Scientist: A tryptophan on a short helix stands out at this site on the Sutterella cyclophilin-like domain-containing protein. We have a 93-residue minibinder against it.

The target: MKRMVAAAAAAGIAAVSGAAGAETISMTIGAKTFDVEMNGTEAAANLVKRLPLSQPFENFGKLERITYLKPALDTGKDALTASPKRGDLAYYIPWGNLCVFLIGGNAPSDDLVILGHMEEEALVALEKSGTSRVELRQKK

The starting binder: MIISIKANASPKQKRKALEYLLEEEGVSAEEIYLLRRLLAKGEVLTDDGEIGRIKVEKDGDDYTVSYRLLSEEEVAELDEDDLFEFLDEEDEQ

Predicted structure:
């Protein structure tokens, strides 16, 4: 009768609950990868379903980095917002673009859906890279 | 100087025109986003209109949004019916 080696201190890592609900994706700019915290909106979930995404994020002056989505993102019944903040990831319905706000507080928000938020390190990297290819992936 | 953008222009064309105003003519971010909002309102605007230095004109089945960069002398020489309202953004210190 052979017994498996079941050490009393087997897994040193606690099982992670798959129902945690945190929707974190990764954004890669050049050689660096950053976390993006997605919110619980229908639009955010629909974006995550379309990942991976790799396309140029273009400058809109110093205001935003943007990329156009085809087909358009399904925003469901998500509420529109009036005042995006620096670091918000959003979708602007009239232009069909994903955008990262580099300057907040002054954008009129008709038909704008906030999808998530990223930290200052990612924003500095976006500002430094300018128009360049950005990759979004589901975090494994 | 007048920068004119048609409401039926592509998103990229609208972005580039607004980016020019922002970077080359020093238009505030607040005004840039107001212009973007007006460019998205195609079905609402049926007549000509003016708000400050922003002018909306009907152009066939479309409309054109213009930002008028005038010197003080040019503003002073405008007909009273054509005078743009200049919004003074001097906030209290």
């Amino acid at each position: 009768m052979k017994r498996m080696v079941a050490a009393a201190a087997a897994a040193g890592i606690a099982a992670v609950s798959g129902a945690a609900g945190a929707e974190t994706i990764s954004m890669t700019i050049g050689a660096k990868t950053f976390d993006v915290e997605m919110n619980g909106t229908e639009a955010a979930a629909n974006l995550v379903k379309r990942l991976p995404l790799s396309q140029p994020f273009e400058n809109f002056g110093k205001l935003e980095r943007i990329t156009y989505l085809k087909p358009a993102l399904d925003t469901g019944k998500d509420a529109l917002t009036a005042s995006p903040k620096r670091g918000d990831l959003a979708y602007y319905i009239p232009w069909g673009n994903l955008c990262v706000f580099l300057i907040g507080g002054n954008a009129p928000s008709d038909d704008l859906v906030i999808l998530g938020h990223m930290e200052e390190e990612a924003l500095v990297a976006l500002e430094k890279s300018g128009t360049s290819r950005v990759e979004l992936r589901q975090k494994k | 100087m007048i920068i004119s953008i048609k409401a039926n222009a592509s998103p990229k064309q609208k972005r580039k025109a607004l980016e020019y105003l922002l970077e080359e003519e020093g238009v505030s971010a607040e005004e840039i986003y107001l212009l973007r909002r007006l460019l998205a309102k195609g079905e609402v605007l049926t007549d000509d209109g003016e708000i400050g230095r922003i002018k909306v004109e009907k152009d066939g089945d479309d409309y054109t949004v213009s930002y008028r960069l005038l010197s003080e002398e040019e503003v002073a020489e405008l007909d009273e019916d054509d005078l743009f309202e200049f919004l003074d953004e001097e906030d209290e210190q």

Colleague: That is the target's W95, which shares the site with F60, Y68, E58 and E64. The binder's first two helices lie across them. Every structure and effect here comes from prediction, with no binding measured. Each mutant is compared with the template, the best binder so far.

Scientist: The binder's P11 rests on target Y68 and W95, while its Y33 contacts target L63, E64 and A107, hydrogen-bonding to E64. P11->F + Y33->M would impair recognition. True?

Colleague: True, predicted recognition is badly impaired, with no reliable pose. Phenylalanine may crowd the site, and methionine lacks tyrosine's hydroxyl, but either could be responsible.

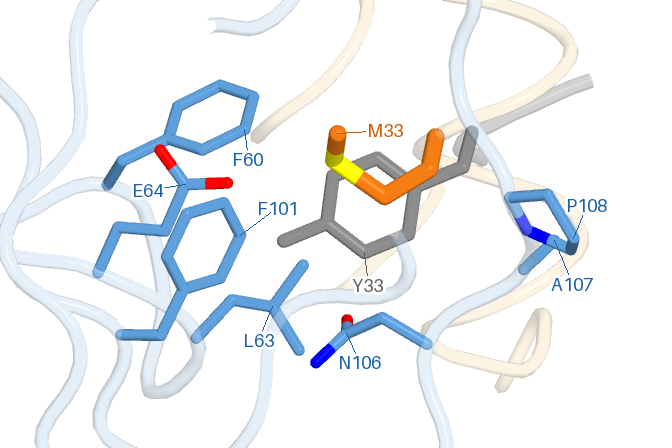
Y33->M near target L63, E64 and F101, with the old side chain gray, the new one orange and target residues blue. The close-ups each come from a single predicted structure, whose polar contacts are dashed; the discussion ignores those that don't recur across predictions.

Scientist: Binder E23 grazes target G61, and A29 grazes target L63. E23->N + A29->E: keep or toss?

Colleague: Toss; predicted binding is much worse, and the binder finds no convincing placement. A charge beside greasy L63 could be costly, though such faint contacts explain little.

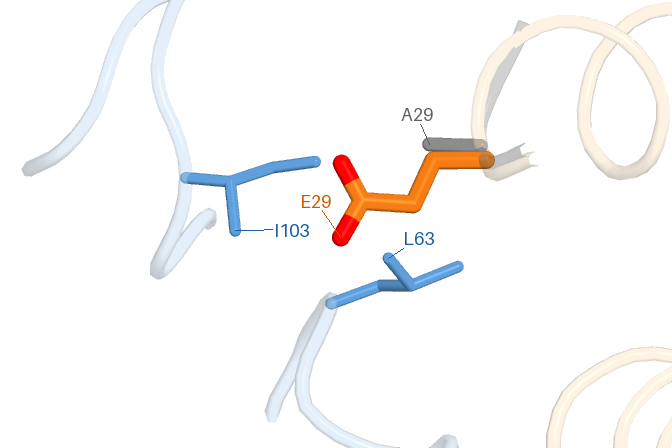
A29->E beside target L63 and I103.

Scientist: Binder K14 lies against target W95, and L18 against F60 and W95. How would you characterise K14->W + L18->V?

Colleague: Very unfavourable: modelled binding suffers and the pose becomes uncertain. Valine may be too short to span both rings, or the added tryptophan too bulky.

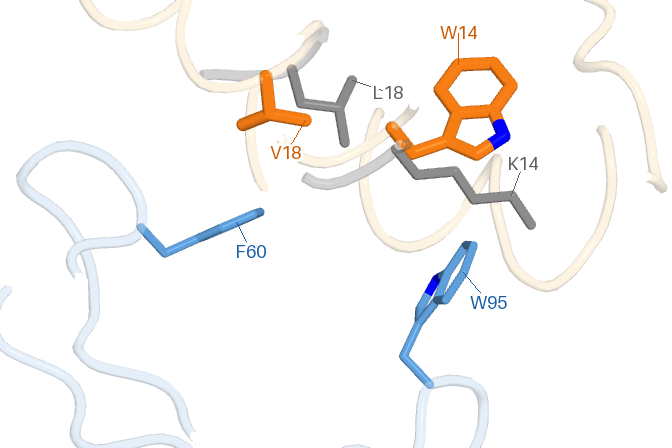
L18->V and K14->W with target F60 and W95.

Scientist: Binder L34 only brushes target P108, and strand residue G52 makes no lasting contact. Rank L34->M + G52->V against the template.

Colleague: The mutant is predicted to bind more strongly and becomes the template. Neither new side chain holds the target, but binder R36 gains a hydrogen bond to target S109. The benefit may be indirect, as valine suits a strand better than glycine does.

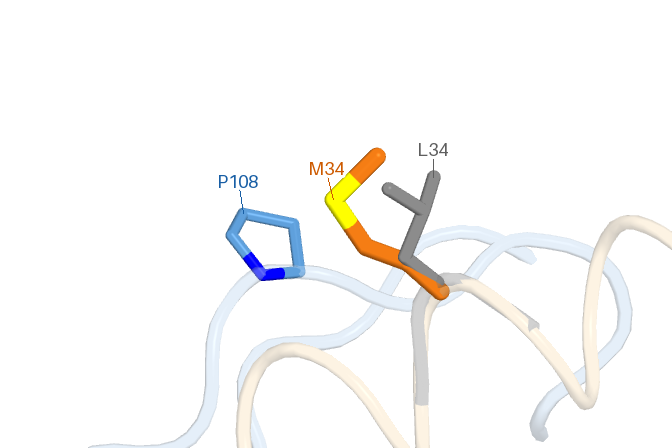
L34->M near target P108.

Scientist: Binder R15 forms a salt bridge with target E58, hydrogen-bonds to Y68 and the N59 backbone, and lies against F60 and W95. Binder I32 also meets F60. Does R15->Y + I32->Y weaken or strengthen the association?

Colleague: It weakens it sharply in the prediction, leaving no trustworthy pose. Tyrosine cannot supply arginine's charge, and the extra rings may crowd F60.

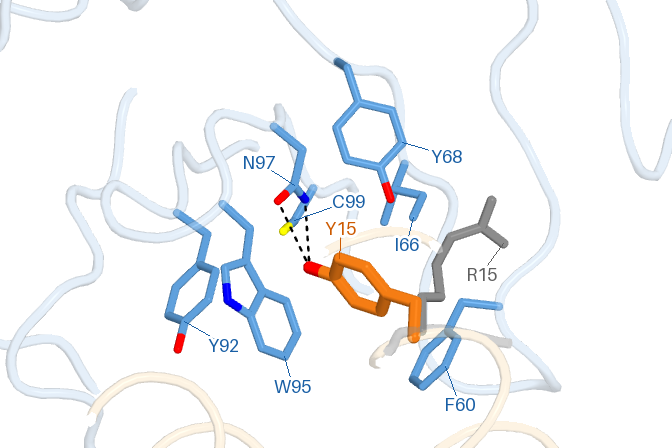
R15->Y among target F60, I66, Y68 and W95.

Scientist: Binder L18 sits against target F60 and W95, while loop residue E92 has no stable contact. L18->N + E92->D would impair recognition. True?

Colleague: True, severely so in the model, which cannot place the binder with confidence. Polar asparagine probably suits those rings poorly. Together with the valine mutant, this suggests a need for leucine's nonpolar reach, though neither mutation stands alone.

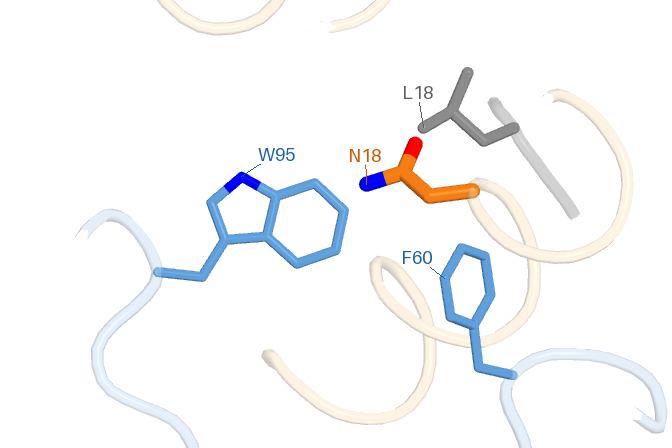
L18->N, overlaid on the earlier design's pose, with target F60 and W95.

Scientist: Binder K14 leans on target W95, and G42 in the second helix has no steady partner. K14->Q + G42->A: keep or toss?

Colleague: Keep; predicted binding improves, so this is the new template. Q14 stays against W95 and adds a hydrogen bond to it. Binder R37 now packs against target D110, while binder K12 loses a salt bridge to target E58. The new bond may help, as may alanine's preference for helices.

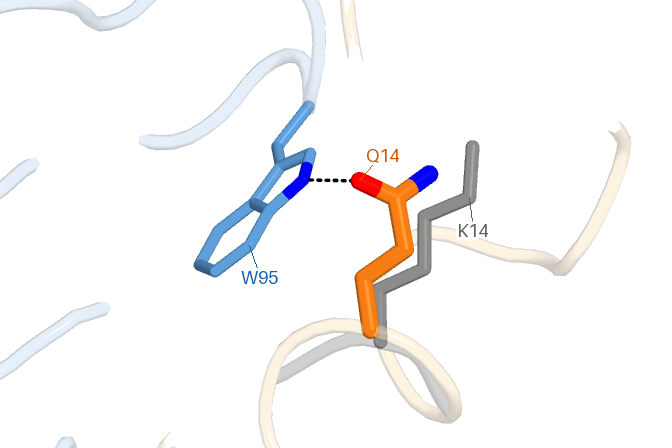
K14->Q beside target W95.

Scientist: Binder R15 pairs with target E58. Binder R36 pairs with target E64, lies along Y92 and W95, and bonds to S109. What is the effect of R15->I + R36->L?

Colleague: Strongly unfavourable: computed binding suffers, and no dependable pose remains. Nonpolar replacements can form neither salt bridge, which probably leaves those target acids without partners.

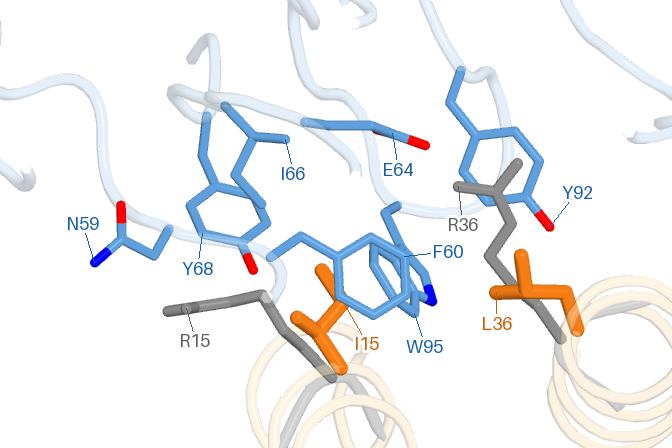
R15->I and R36->L, overlaid on the earlier design's pose, with target F60, E64, Y92 and W95.

Scientist: Binder M1, in a strand, and D47, in a loop, have no regular contact with the target. Which binds more strongly, M1->G + D47->E or the template?

Colleague: Neither; they look equivalent in the prediction, and the template stays. The new residues also stay off the interface, which probably explains it.

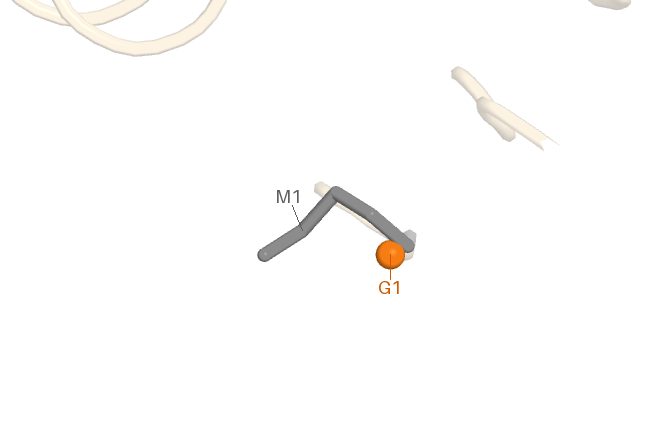
M1->G, with no target residue near enough to draw.

Scientist: Binder P11 touches target Y68 and W95, and R15 reaches E58, N59, F60, I66, Y68 and W95. Does P11->L + R15->H weaken or strengthen the association?

Colleague: It is predicted to weaken it greatly. L11 keeps proline's partners, and H15 keeps the packing and hydrogen bonds, but the E58 salt bridge goes, as does binder R36's bond to target S109. Histidine is mostly uncharged, so charge may matter here, although L11 could contribute.

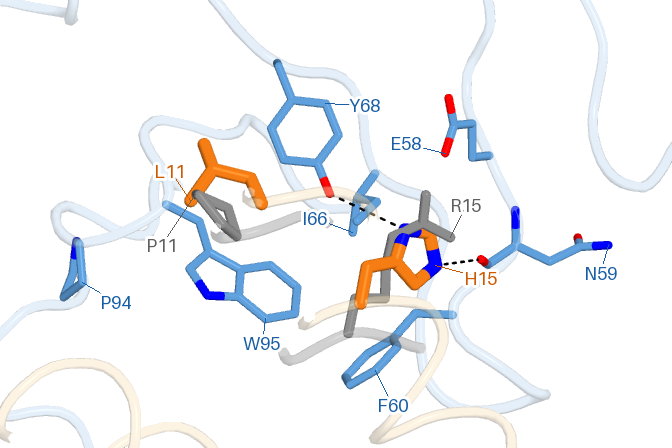
R15->H and P11->L near target E58, Y68 and W95.

Scientist: Binder R15 has that same network, and E23 skims target G61. R15->L + E23->T would impair recognition. True?

Colleague: True, predicted recognition falls steeply. L15 retains only packing against target F60 and W95, T23 loses touch, and the second helix sheds contacts too. Nonpolar packing alone seems insufficient at 15.

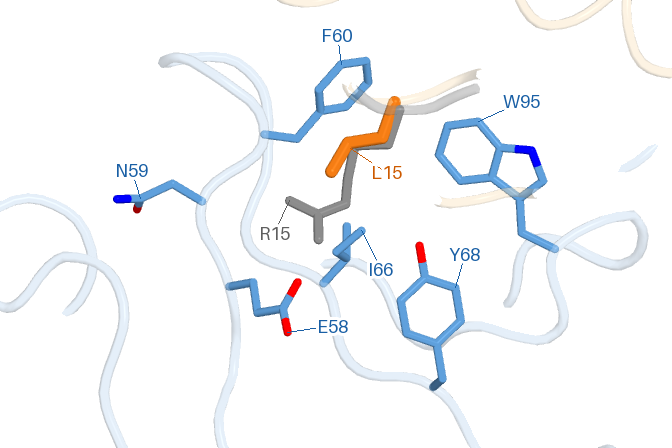
R15->L with target E58, F60 and W95.

Scientist: Now R15->M + E30->R. Binder R15 bridges to target E58 beside the aromatic rings, and E30 just reaches target N106. Keep or toss?

Colleague: Toss; expected binding is far worse. M15 fits against target F60, I66 and W95 but makes none of arginine's polar bonds, while R30 only grazes N106 and A107. The missing polar bonds are the likelier cause.

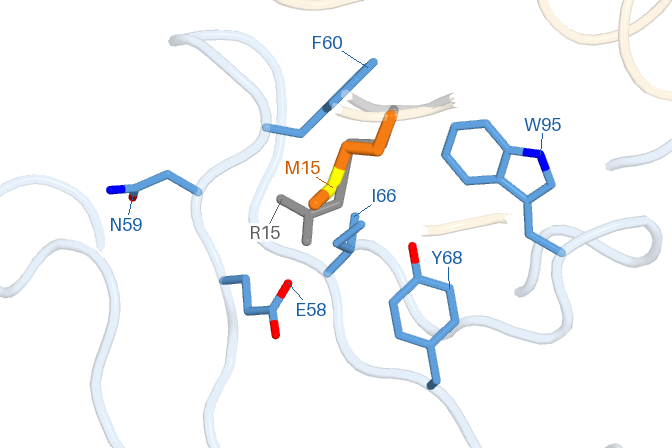
R15->M with target E58, F60, I66 and W95.

Scientist: Binder K12 rests on target Y68, a helical turn from R15 and its bridge to target E58. Characterise K12->R + R15->Q.

Colleague: Neutral: modelled binding is about the same, so the template stays. R12 takes over the E58 salt bridge, while Q15 hydrogen-bonds to E58 and Y68 and keeps the packing. Some second-helix contacts are lost. I infer that E58 needs a positive partner, which can come from another position.

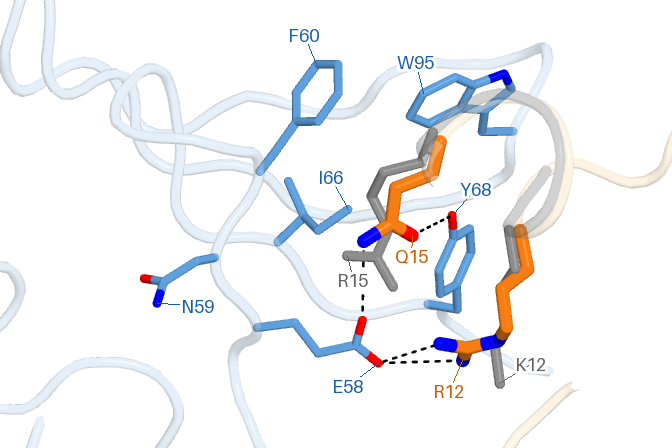
R15->Q and K12->R around target E58 and Y68.

Scientist: Binder E19 contacts target F60 and G61, bonding to the G61 backbone. Binder Y33 covers target L63, E64 and F101, bonding to E64. How does E19->L + Y33->L rank against the template?

Colleague: The template is predicted to bind much more strongly. L19 keeps only F60, L33 shifts to target N106, and binder R15 loses target I66 and Y68. Leucine can make neither original hydrogen bond, so those may help position the helices.

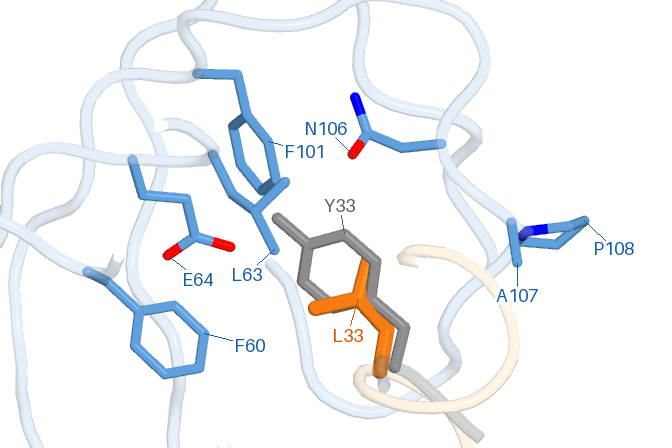
Y33->L near target L63, E64, F101 and N106.

Scientist: Binder R37 packs against target D110 and forms a salt bridge with it, while loop residue S71 has no steady contact. Does R37->G + S71->T weaken or strengthen the association?

Colleague: It strengthens it in the prediction, and this becomes the template. G37 merely brushes target Y92, and T71 stays off the interface. The contacts don't explain the gain, but the D110 bridge appears dispensable.

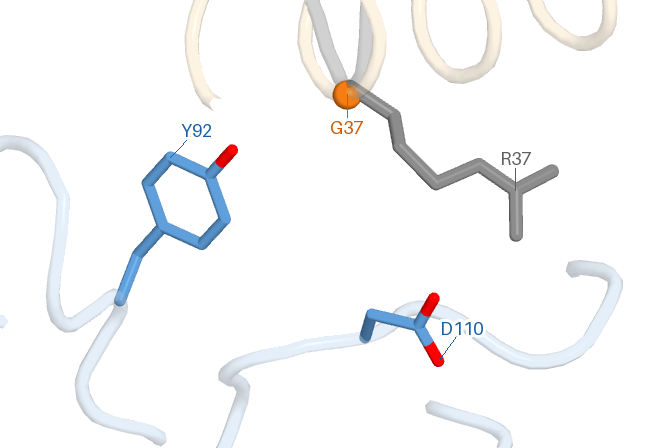
R37->G with target Y92 and D110.

Scientist: Binder Q14 packs and hydrogen-bonds with target W95, and E23 lightly touches target G61. Q14->M + E23->Y would impair recognition. True?

Colleague: True, and the predicted loss is large. M14 keeps the packing without the bond. Y23 gains contact with G61 and a bond to the target's K62 backbone, but binder I32 loses target F60, and R36 loses S109. Either the missing W95 bond or a shift caused by tyrosine could be responsible.

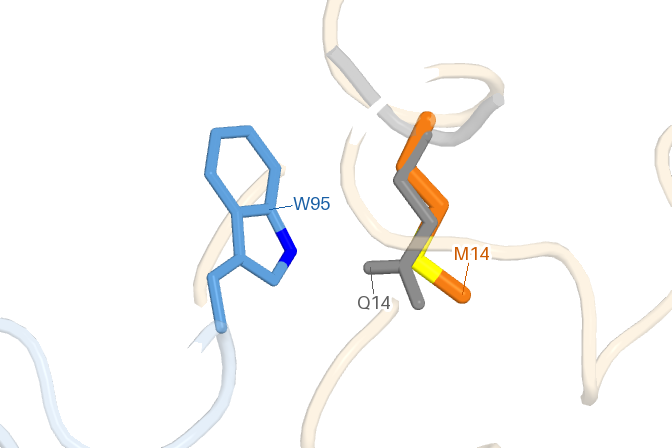
Q14->M beside target W95.

Scientist: Binder K55, in a strand, and F84, in a loop, make no sustained target contact. K55->N + F84->L: keep or toss?

Colleague: Toss; predicted binding worsens. Neither replacement engages the target, so the contacts offer no explanation. An effect on the binder's own fold is possible.

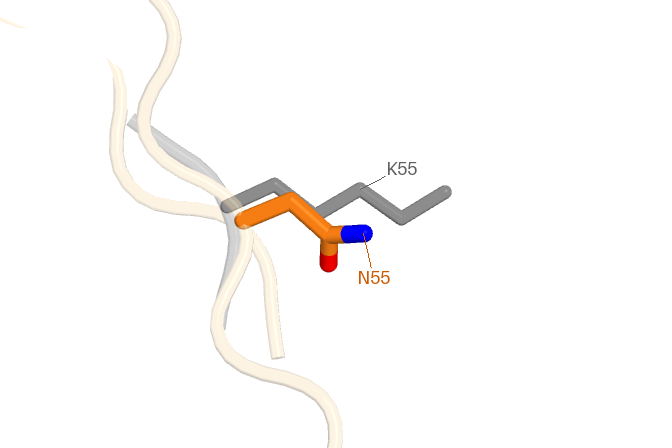
K55->N, with no target residue within drawing range.

Scientist: Which design is best overall?

Colleague: The one carrying K14->Q + L34->M + R37->G + G42->A + G52->V + S71->T. Its modelled interface is confident, and its predicted binding is far better than the starting binder's.

Its sequence: MIISIKANASPKQQRKALEYLLEEEGVSAEEIYMLRGLLAKAEVLTDDGEIVRIKVEKDGDDYTVSYRLLTEEEVAELDEDDLFEFLDEEDEQ

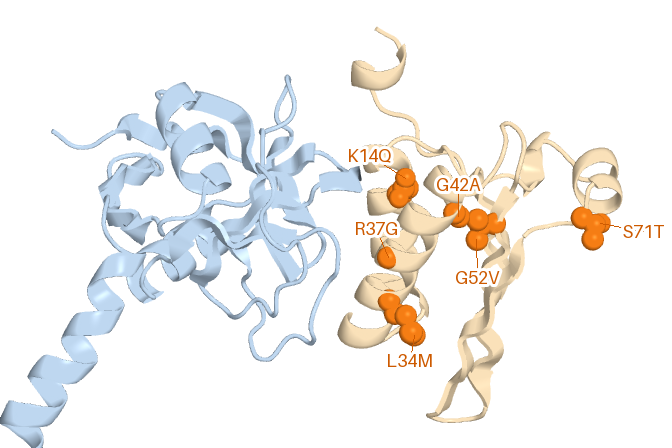
The whole final complex, with the target pale blue, the binder pale orange and side chains that differ from the start as orange spheres.

Scientist: So what does this target want from a binder?

Colleague: The predictions favor nonpolar packing surrounded by well-placed polar bonds. Binder P11, L18 and I32 cover the target's Y68, W95 and F60, with L22 on L63 and A40 on P94. Target E58 is best met by arginine at 15, or at 12 alongside glutamine at 15. Binder R36 and Y33 engage target E64, E19 bonds to the G61 backbone, and Q14 offers W95 an amide.

The predictions argue against leaving E58 without a positive partner, shortening L18 or making it polar, adding large rings at 11, 14 or 32, and swapping the hydrogen-bonding residues for nonpolar ones. Because the mutations all come in pairs, each of these preferences remains an inference.